Designing a minibinder against a Halomonas DUF4123 domain-containing protein

The target sequence is: MQSMSSATHALVDGVCYPDAWKRLYRHDSVEEVEPLYLSTRWSAVAEHGPMLVTLKGAGLINQACQNDHTPLYRSLSLFSSQASTQSLSKHLHRFLTFSGEAGQEQLLRFADPLVTRHWLSSYGDELPATLMGPIDTWWVADWTPNWAGQGALKWQAFQASHHLESTTAAQAPDFPPMGHQQYAALKAVARWQLKEWLTDYFKQHAPNAWQHLECDHGRWLDERLDDAIAWGASTERQLAIWVDLSLHWGKAFITADDGLYAQWARHSSDQVSLPRQEKLYALDAWSRTPAASASQHNQHHGSPSQAPLSIDEAANG

The starting 67-residue minibinder is: MDEIIKELLRFPTIPVDQFEEILELISKDEFKKNSPEEQIEILERFPEVSGELNYLERLIELIKEEI

The two are predicted to dock like this:
């Protein structure tokens, strides 16, 4: 396996790395920066697009590797290649879009390491040589998600699986090759993003409830998100509300006899006929009222003890 | 505007035709001169061209945060 010190180029995502174009252009260890959207119909947003970087020594890599949460590390892939920068650029321009499941042209954010790591992993042991093209090794930043505890600085390395496959398939009309496993991988990116966002939110606004979960946090998030989808939630806002209510009121907040839904329905009987998604919004709003807090307190009292612990939320909601 | 463009580009995928239509809309002077409330109203009238309400919901929420 090649060492990352042999990397000749970097790929940086202009959304993930703030002020990417300016910062890379000024970097002492960068020989050249090419914003890959600049020569395309998306030139107006080139500063937020993928950046191909020609490396001059190890300085950029060393900066990225200071810890596992630097903005540069989370925006970065590395290439080793014997090809010219121009040849690499031409190959990378083939990744701008792909054909979605319905045949619609879809934008591929191939410089975002979260996207790239899921996408390239989805080929398993059969990563096509035509996909890698002139790239010998593609290293992608691979951080531990924030729900899994303290991270280690990691990189996932990708190489073509079969060296001899590449000579005839390089001219296939549907490029990059995308099938069911790739589409599922891209959906999994959205799931990962939402889980990290929810984890940060709970660590900030409900740290005690979050810490007191006695199971694997990533698995808990997946199960609650799956529950929400099965119920009919379809937007990130609906999913977030569902998981938040699950954390504060238990996973059975809809179905439990004295759960949040049952209590809300008694207090707001005129709203029970609302469409499902609107009921969820109404339930969330009611869950933040003093009446909901009083009901939760009474539900848990079998004896005259202290009031239940409040879950600290930034909005105190 | 940079924050709106960044929010659109945070999606792991987006249909190219929707991406380009939204970029064209938000970059026009006519859209930019409107109040945030008027911008929301314009985006709410755009659903059959954009296709995915999820992308428009993100833009609307970002504009609401500026109110």
């Amino acid at each position: 396996m090649q060492s990352m010190s042999s990397a000749t180029h970097a790929l940086v995502d202009g959304v993930c790395y703030p002020d990417a174009w300016k910062r890379l252009y000024r970097h002492d260890s960068v020989e050249e920066v090419e914003p890959l959207y600049l020569s395309t119909r998306w030139s107006a947003v080139a500063e937020h697009g993928p950046m191909l970087v020609t490396l001059k020594g190890a300085g950029l890599i060393n900066q990225a590797c200071q810890n596992d949460h630097t903005p540069l590390y989370r925006s970065l892939s590395l290439f080793s290649s014997q090809a010219s920068t121009q040849s690499l650029s031409k190959h990378l321009h083939r990744f701008l879009t792909f054909s979605g499941e319905a045949g619609q042209e879809q934008l591929l954010r191939f410089a975002d390491p979260l996207v790239t790591r899921h996408w390239l992993s989805s080929y398993g042991d059969e990563l096509p040589a035509t996909l890698m093209g002139p790239i010998d090794t593609w290293w992608v930043a691979d951080w531990t998600p924030n729900w899994a505890g303290q991270g280690a600085l990691k990189w996932q390395a990708f190489q073509a699986s079969h060296h001899l496959e590449s000579t005839t398939a390089a001219q296939a009309p549907d490029f990059p090759p995308m099938g069911h496993q790739q589409y599922a991988a891209l959906k999994a990116v959205a799931r990962w993003q939402l889980k990290e966002w929810l984890t940060d939110y709970f660590k900030q606004h409900a740290p005690n409830a979050w810490q007191h979960l006695e199971c694997d946090h990533g698995r808990w998030l997946d199960e609650r998100l799956d529950d929400a989808i099965a119920w009919g939630a379809s937007t990130e806002r609906q999913l977030a509300i569902w998981v938040d209510l699950s954390l504060h009121w238990g996973k059975a907040f809809i179905t439990a006899d004295d759960g949040l839904y049952a209590q809300w329905a008694r207090h707001s009987s005129d709203q029970v006929s609302l469409p499902r998604q609107e009921k969820l919004y109404a339930l969330d709003a009611w869950s933040r009222t003093p009446a909901a807090s009083a009901s939760q307190h009474n539900q848990h009292h079998g004896s005259p003890s202290q009031a239940p612990l409040s879950i600290d939320e930034a909005a105190n909601g | 505007m940079d924050e709106i463009i960044k929010e659109l580009l945070r999606f792991p995928t987006i249909p190219v035709d929707q991406f380009e239509e939204i970029l064209e809309l938000i970059s026009k002077d006519e859209f930019k001169k409107n109040s945030p409330e008027e911008q929301i109203e314009i985006l709410e009238r755009f659903p059959e061209v954009s296709g995915e309400l999820n992308y428009l919901e993100r833009l609307i929420e970002l504009i609401k945060e500026e109110i």

The target's site combines helical residues such as H48, L186 and V189, a strand running from Q104 to L107, and loop residues including V15, R41, W42 and V45. All structures and effects here are model-based predictions, untested by experiment. Each candidate makes substitutions in the best binder so far, called the baseline.

The first candidate is K6->R + P15->H + L23->V + E57->Q. The original residues meet target H48, Q106, V45 and, faintly, T235, respectively. With these substitutions, the target is predicted to find the binder a looser partner. Binder R6 and H15 add hydrogen bonds to the target's V15 backbone and Q104, but the pose shifts and the shorter V23 loses target V45, which may outweigh them.

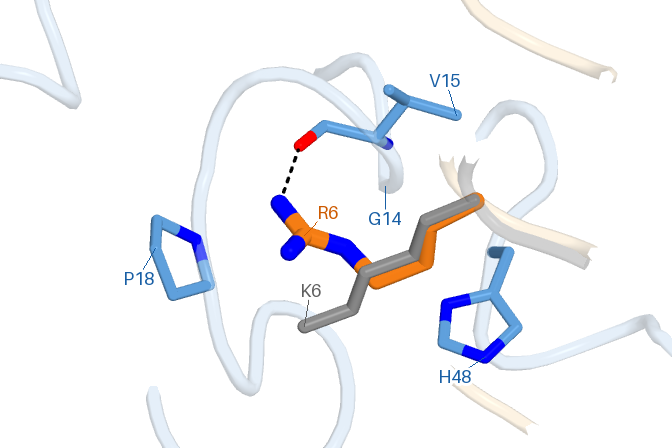
K6->R is shown with the old side chain gray, the new one orange, and target V15, P18 and H48 blue. Here and below, any dashes link polar atoms that lie close in one sampled model; only those that persist from model to model count as bonds in the text.

In L9->K + R10->A + F19->M, the leucine starts against target V15, H48 and L107, the arginine's backbone bonds to target Q193, and the phenylalanine lies on target W42 and L107. The computed consequence is much worse binding. No reliable bound arrangement emerges; placing a charge in leucine's largely nonpolar surroundings is one plausible cause.

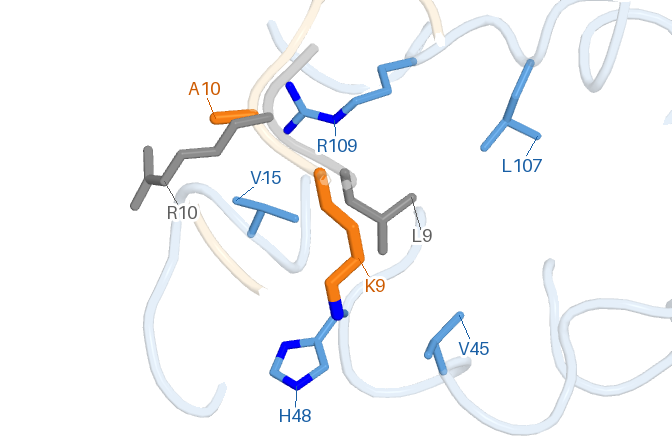
L9->K and R10->A are shown with target V15, H48, L107 and R109.

K6->R + P12->G + L23->F alters residues resting on target H48, the V189/A190 pair and V45, respectively. The predicted binding call is a loss. In a shifted pose, binder F23 covers target A44 and V45, while G12 trades its packing for a backbone hydrogen bond to target R109. Glycine may leave the loop too flexible and the target helix uncovered.

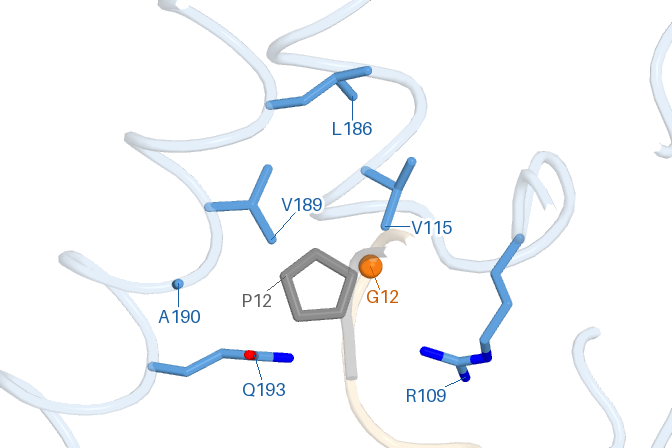
P12->G is shown with target R109, L186, V189 and A190.

P15->K + V16->R + F19->W replaces a proline touching target Q106, a valine nestled among target W42, T97 and E105 to L107, and the phenylalanine beside it. Following these substitutions, the modelled complex shows severely impaired binding. The binder cannot be placed with confidence, perhaps because long, charged arginine fits poorly where valine sits.

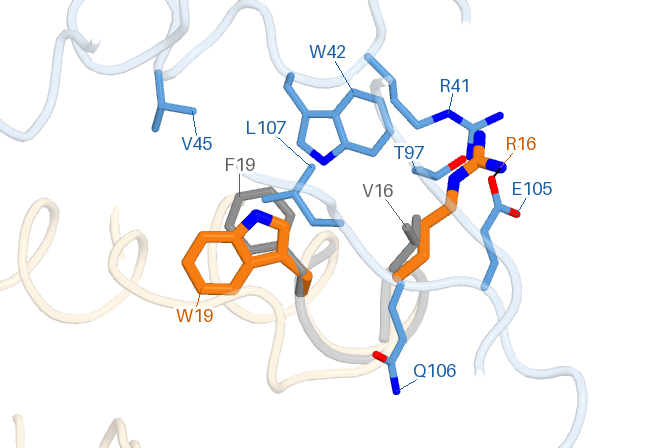
V16->R and F19->W are shown with target W42, T97 and E105 to L107.

In K6->R + P12->V + L53->K, the lysine starts on target H48 and the proline on target V189 and A190, while the leucine has no lasting contact. The combination is expected to improve binding, and becomes the baseline. Binder R6 bonds to the backbone of target V15, V12 extends its packing to target L186, and K53 grazes target T235. Binder E57 and E61 also engage target Y281 and R237, respectively. Branched, nonpolar valine plausibly suits this helical patch, although its contribution is not isolated.

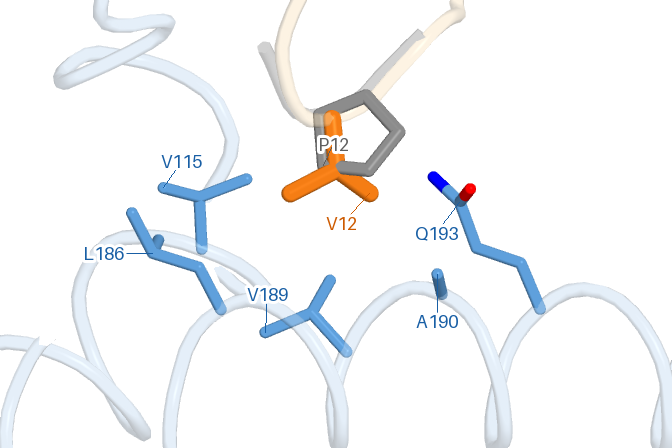
P12->V is shown with target L186, V189 and A190.

R6->I + E20->A + L23->A replaces that arginine, a glutamate that pairs with target R41 and hydrogen-bonds to target W42, and the leucine on target V45. In the model, this appears to impair binding greatly. Binder I6 keeps only the packing on target H48, and neither alanine holds a contact. Losing polar links and nonpolar cover together probably explains the drop.

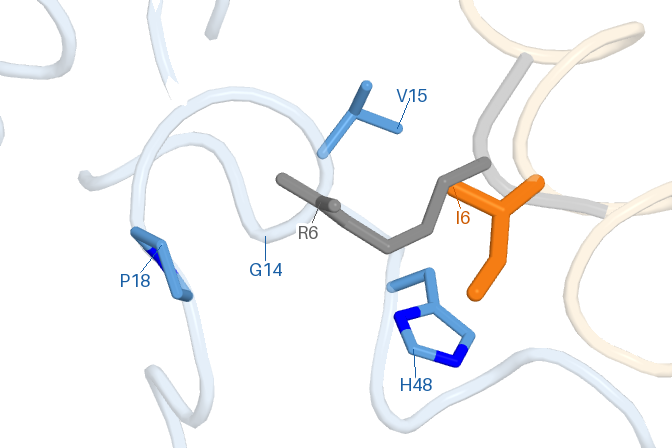
R6->I is shown with target V15, P18 and H48.

Next comes I5->V + F19->H + E20->K + R58->L. Binder I5 rests on target V45 and H48, F19 and E20 meet target W42, and E20 and R58 form salt bridges with target R41 and E236. The target is predicted to find this a far looser partner. No dependable pose results; repulsion between the new lysine and target R41 may contribute.

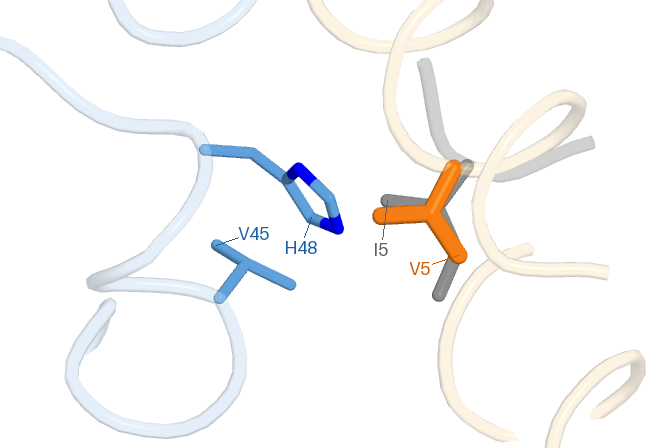
I5->V is shown with target V45 and H48.

D2->S + I5->V + F19->A changes an aspartate touching target H48 near the like-charged E47, along with the isoleucine and phenylalanine just described. The computed consequence is much weaker binding. Binder S2 hydrogen-bonds to target H48 and V5 keeps its partners, but A19 loses target L107 and E20 loses its bond to target W42. Thinner packing may be responsible.

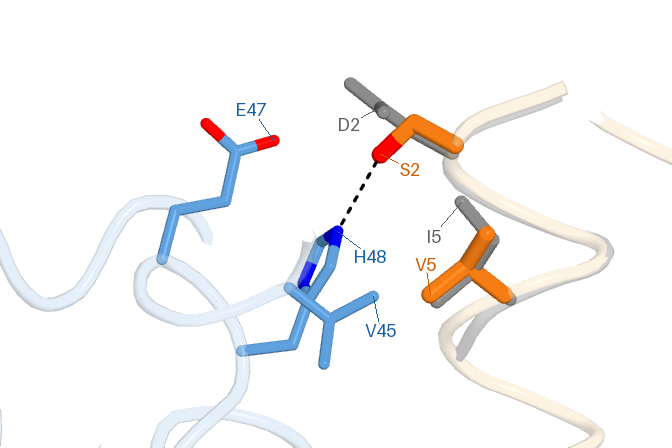
I5->V and D2->S are shown with target V45, E47 and H48.

In L9->Q + R10->Y + E61->Q, the leucine now lies against target V15 and H48, the arginine touches target V15, and the glutamate pairs with target R237. The predicted call is a large loss. Binder Q9 and Y10 still reach target V15, but the pose moves and Q61 disengages. Polar glutamine may suit leucine's niche poorly, and it cannot replace glutamate's charge.

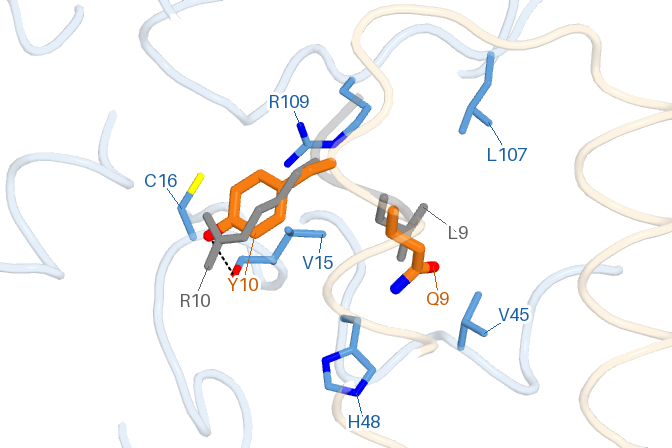
L9->Q and R10->Y are shown with target V15, V45, H48 and R109.

R6->F + V12->Y + R58->M replaces the arginine bonded to target V15, the valine on target L186, V189 and A190, and the partner of target E236. Following these substitutions, the modelled complex shows greatly impaired binding. The hydrogen bond and salt bridge disappear, and binder Y12 misses target L186 as the binder repositions. Tyrosine may be too bulky here.

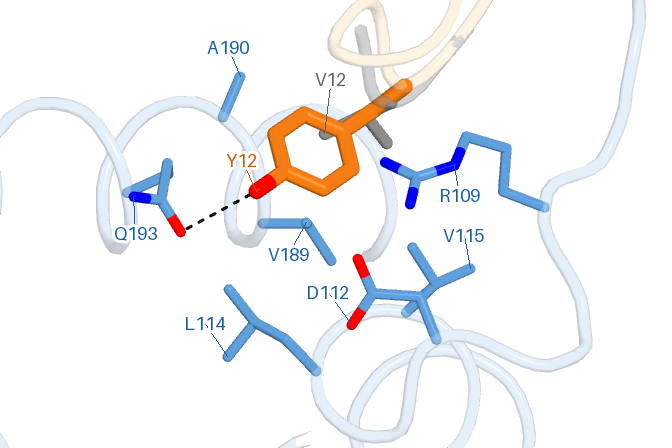
V12->Y is shown with target V115, V189, A190 and Q193.

I5->A + L8->F + F19->A + E61->Q alters binder I5 on target V45 and H48, the noncontacting L8, F19 on target W42 and L107, and E61 on target R237. It is expected to weaken binding. Binder A5 only brushes its partners, A19 retains just target W42, and F8 and Q61 make no stable contact. Reduced packing and the lost salt bridge are both possible causes.

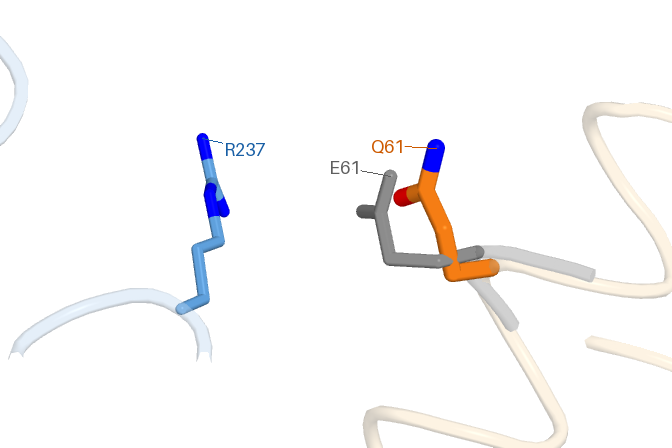
E61->Q is shown with target R237.

L9->I + V12->I + E57->D reshapes the leucine on target V15 and H48, the valine on the target helix, and a glutamate hydrogen-bonded to target T235 and Y281. In the model, this appears to impair binding. Binder I9 adds target V45, I12 exchanges target A190 for Q193, and D57 loses its hydrogen bonds. Binder T13 also leaves target F98 and L186, suggesting that shape matters even when chemistry is conserved.

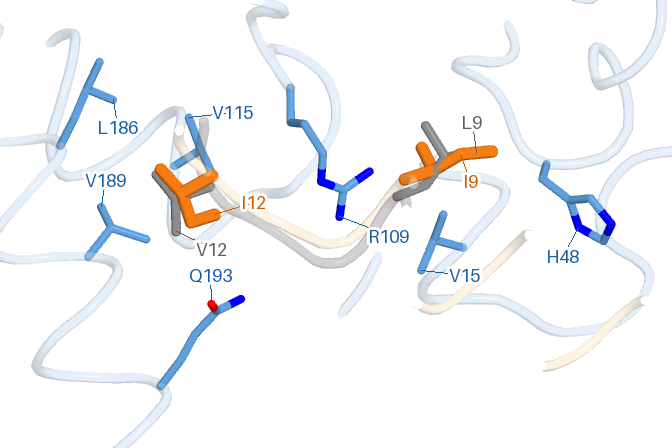
V12->I and L9->I are shown with target V15, H48, L186, V189 and Q193.

In I4->L + F19->A + K53->E, the isoleucine has no regular target partner, the phenylalanine covers target W42 and L107, and the lysine skims target T235. The target is predicted to find this an essentially unchanged partner, and the baseline stays. Binder A19 keeps target W42, while L9 and L23 gain target V45 and W42, respectively. Similar repacking occurs in the earlier F19->A candidates, so their losses may owe more to their other substitutions, including the shortening of binder I5.

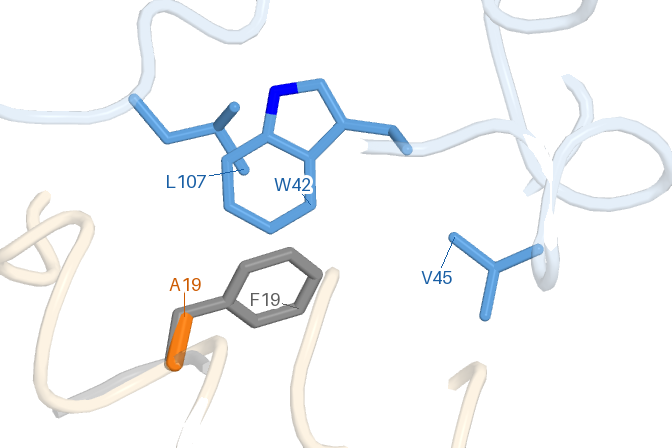
F19->A is shown with target W42, V45 and L107.

Q18->Y + I26->L + L62->F + I67->M changes residues with no persistent target contact. The computed consequence is improved binding, and this becomes the baseline. The new residues do not engage the target either, and binder E57 and E61 lose contacts, so the interface does not explain the gain.

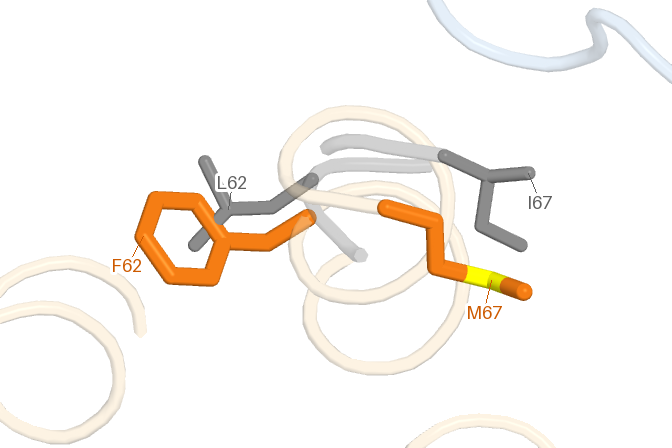
L62->F and I67->M are shown, with no target residue near enough to draw.

The best design overall carries K6->R + P12->V + L53->K together with Q18->Y + I26->L + L62->F + I67->M, and its interface is confidently predicted.

Its sequence is: MDEIIRELLRFVTIPVDYFEEILELLSKDEFKKNSPEEQIEILERFPEVSGEKNYLERLIEFIKEEM

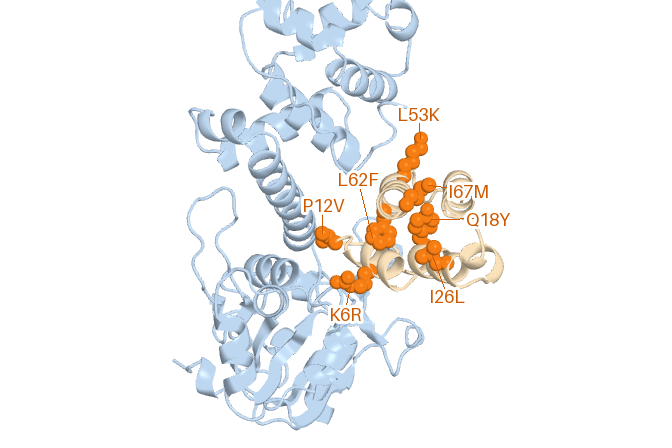
The final complex is shown with the target pale blue, the binder pale orange, and side chains that differ from the start as orange spheres.

Because substitutions come in groups, preferences at single positions remain inferences. The predictions favor a nonpolar binder face: I5, L9 and L23 over the target's V15, V45 and H48 patch, a compact V12 against target L186, V189 and A190, and V16 beside target W42. The backbones of binder I14 and V16 pair with the target strand at L107 and E105. Around this center, they favor binder R6 bonding to the backbone of target V15, an acidic E20 facing target R41, and a basic R58 facing target E236.

The ring of binder F19 seems dispensable in at least one setting, and the best design does without steady contacts from E57 or E61. The predictions disfavor combinations that put polar or charged side chains at binder positions 9 or 16, shorten positions 5 or 23, place glycine or something larger than valine at 12, or remove the salt bridges at 20 and 58.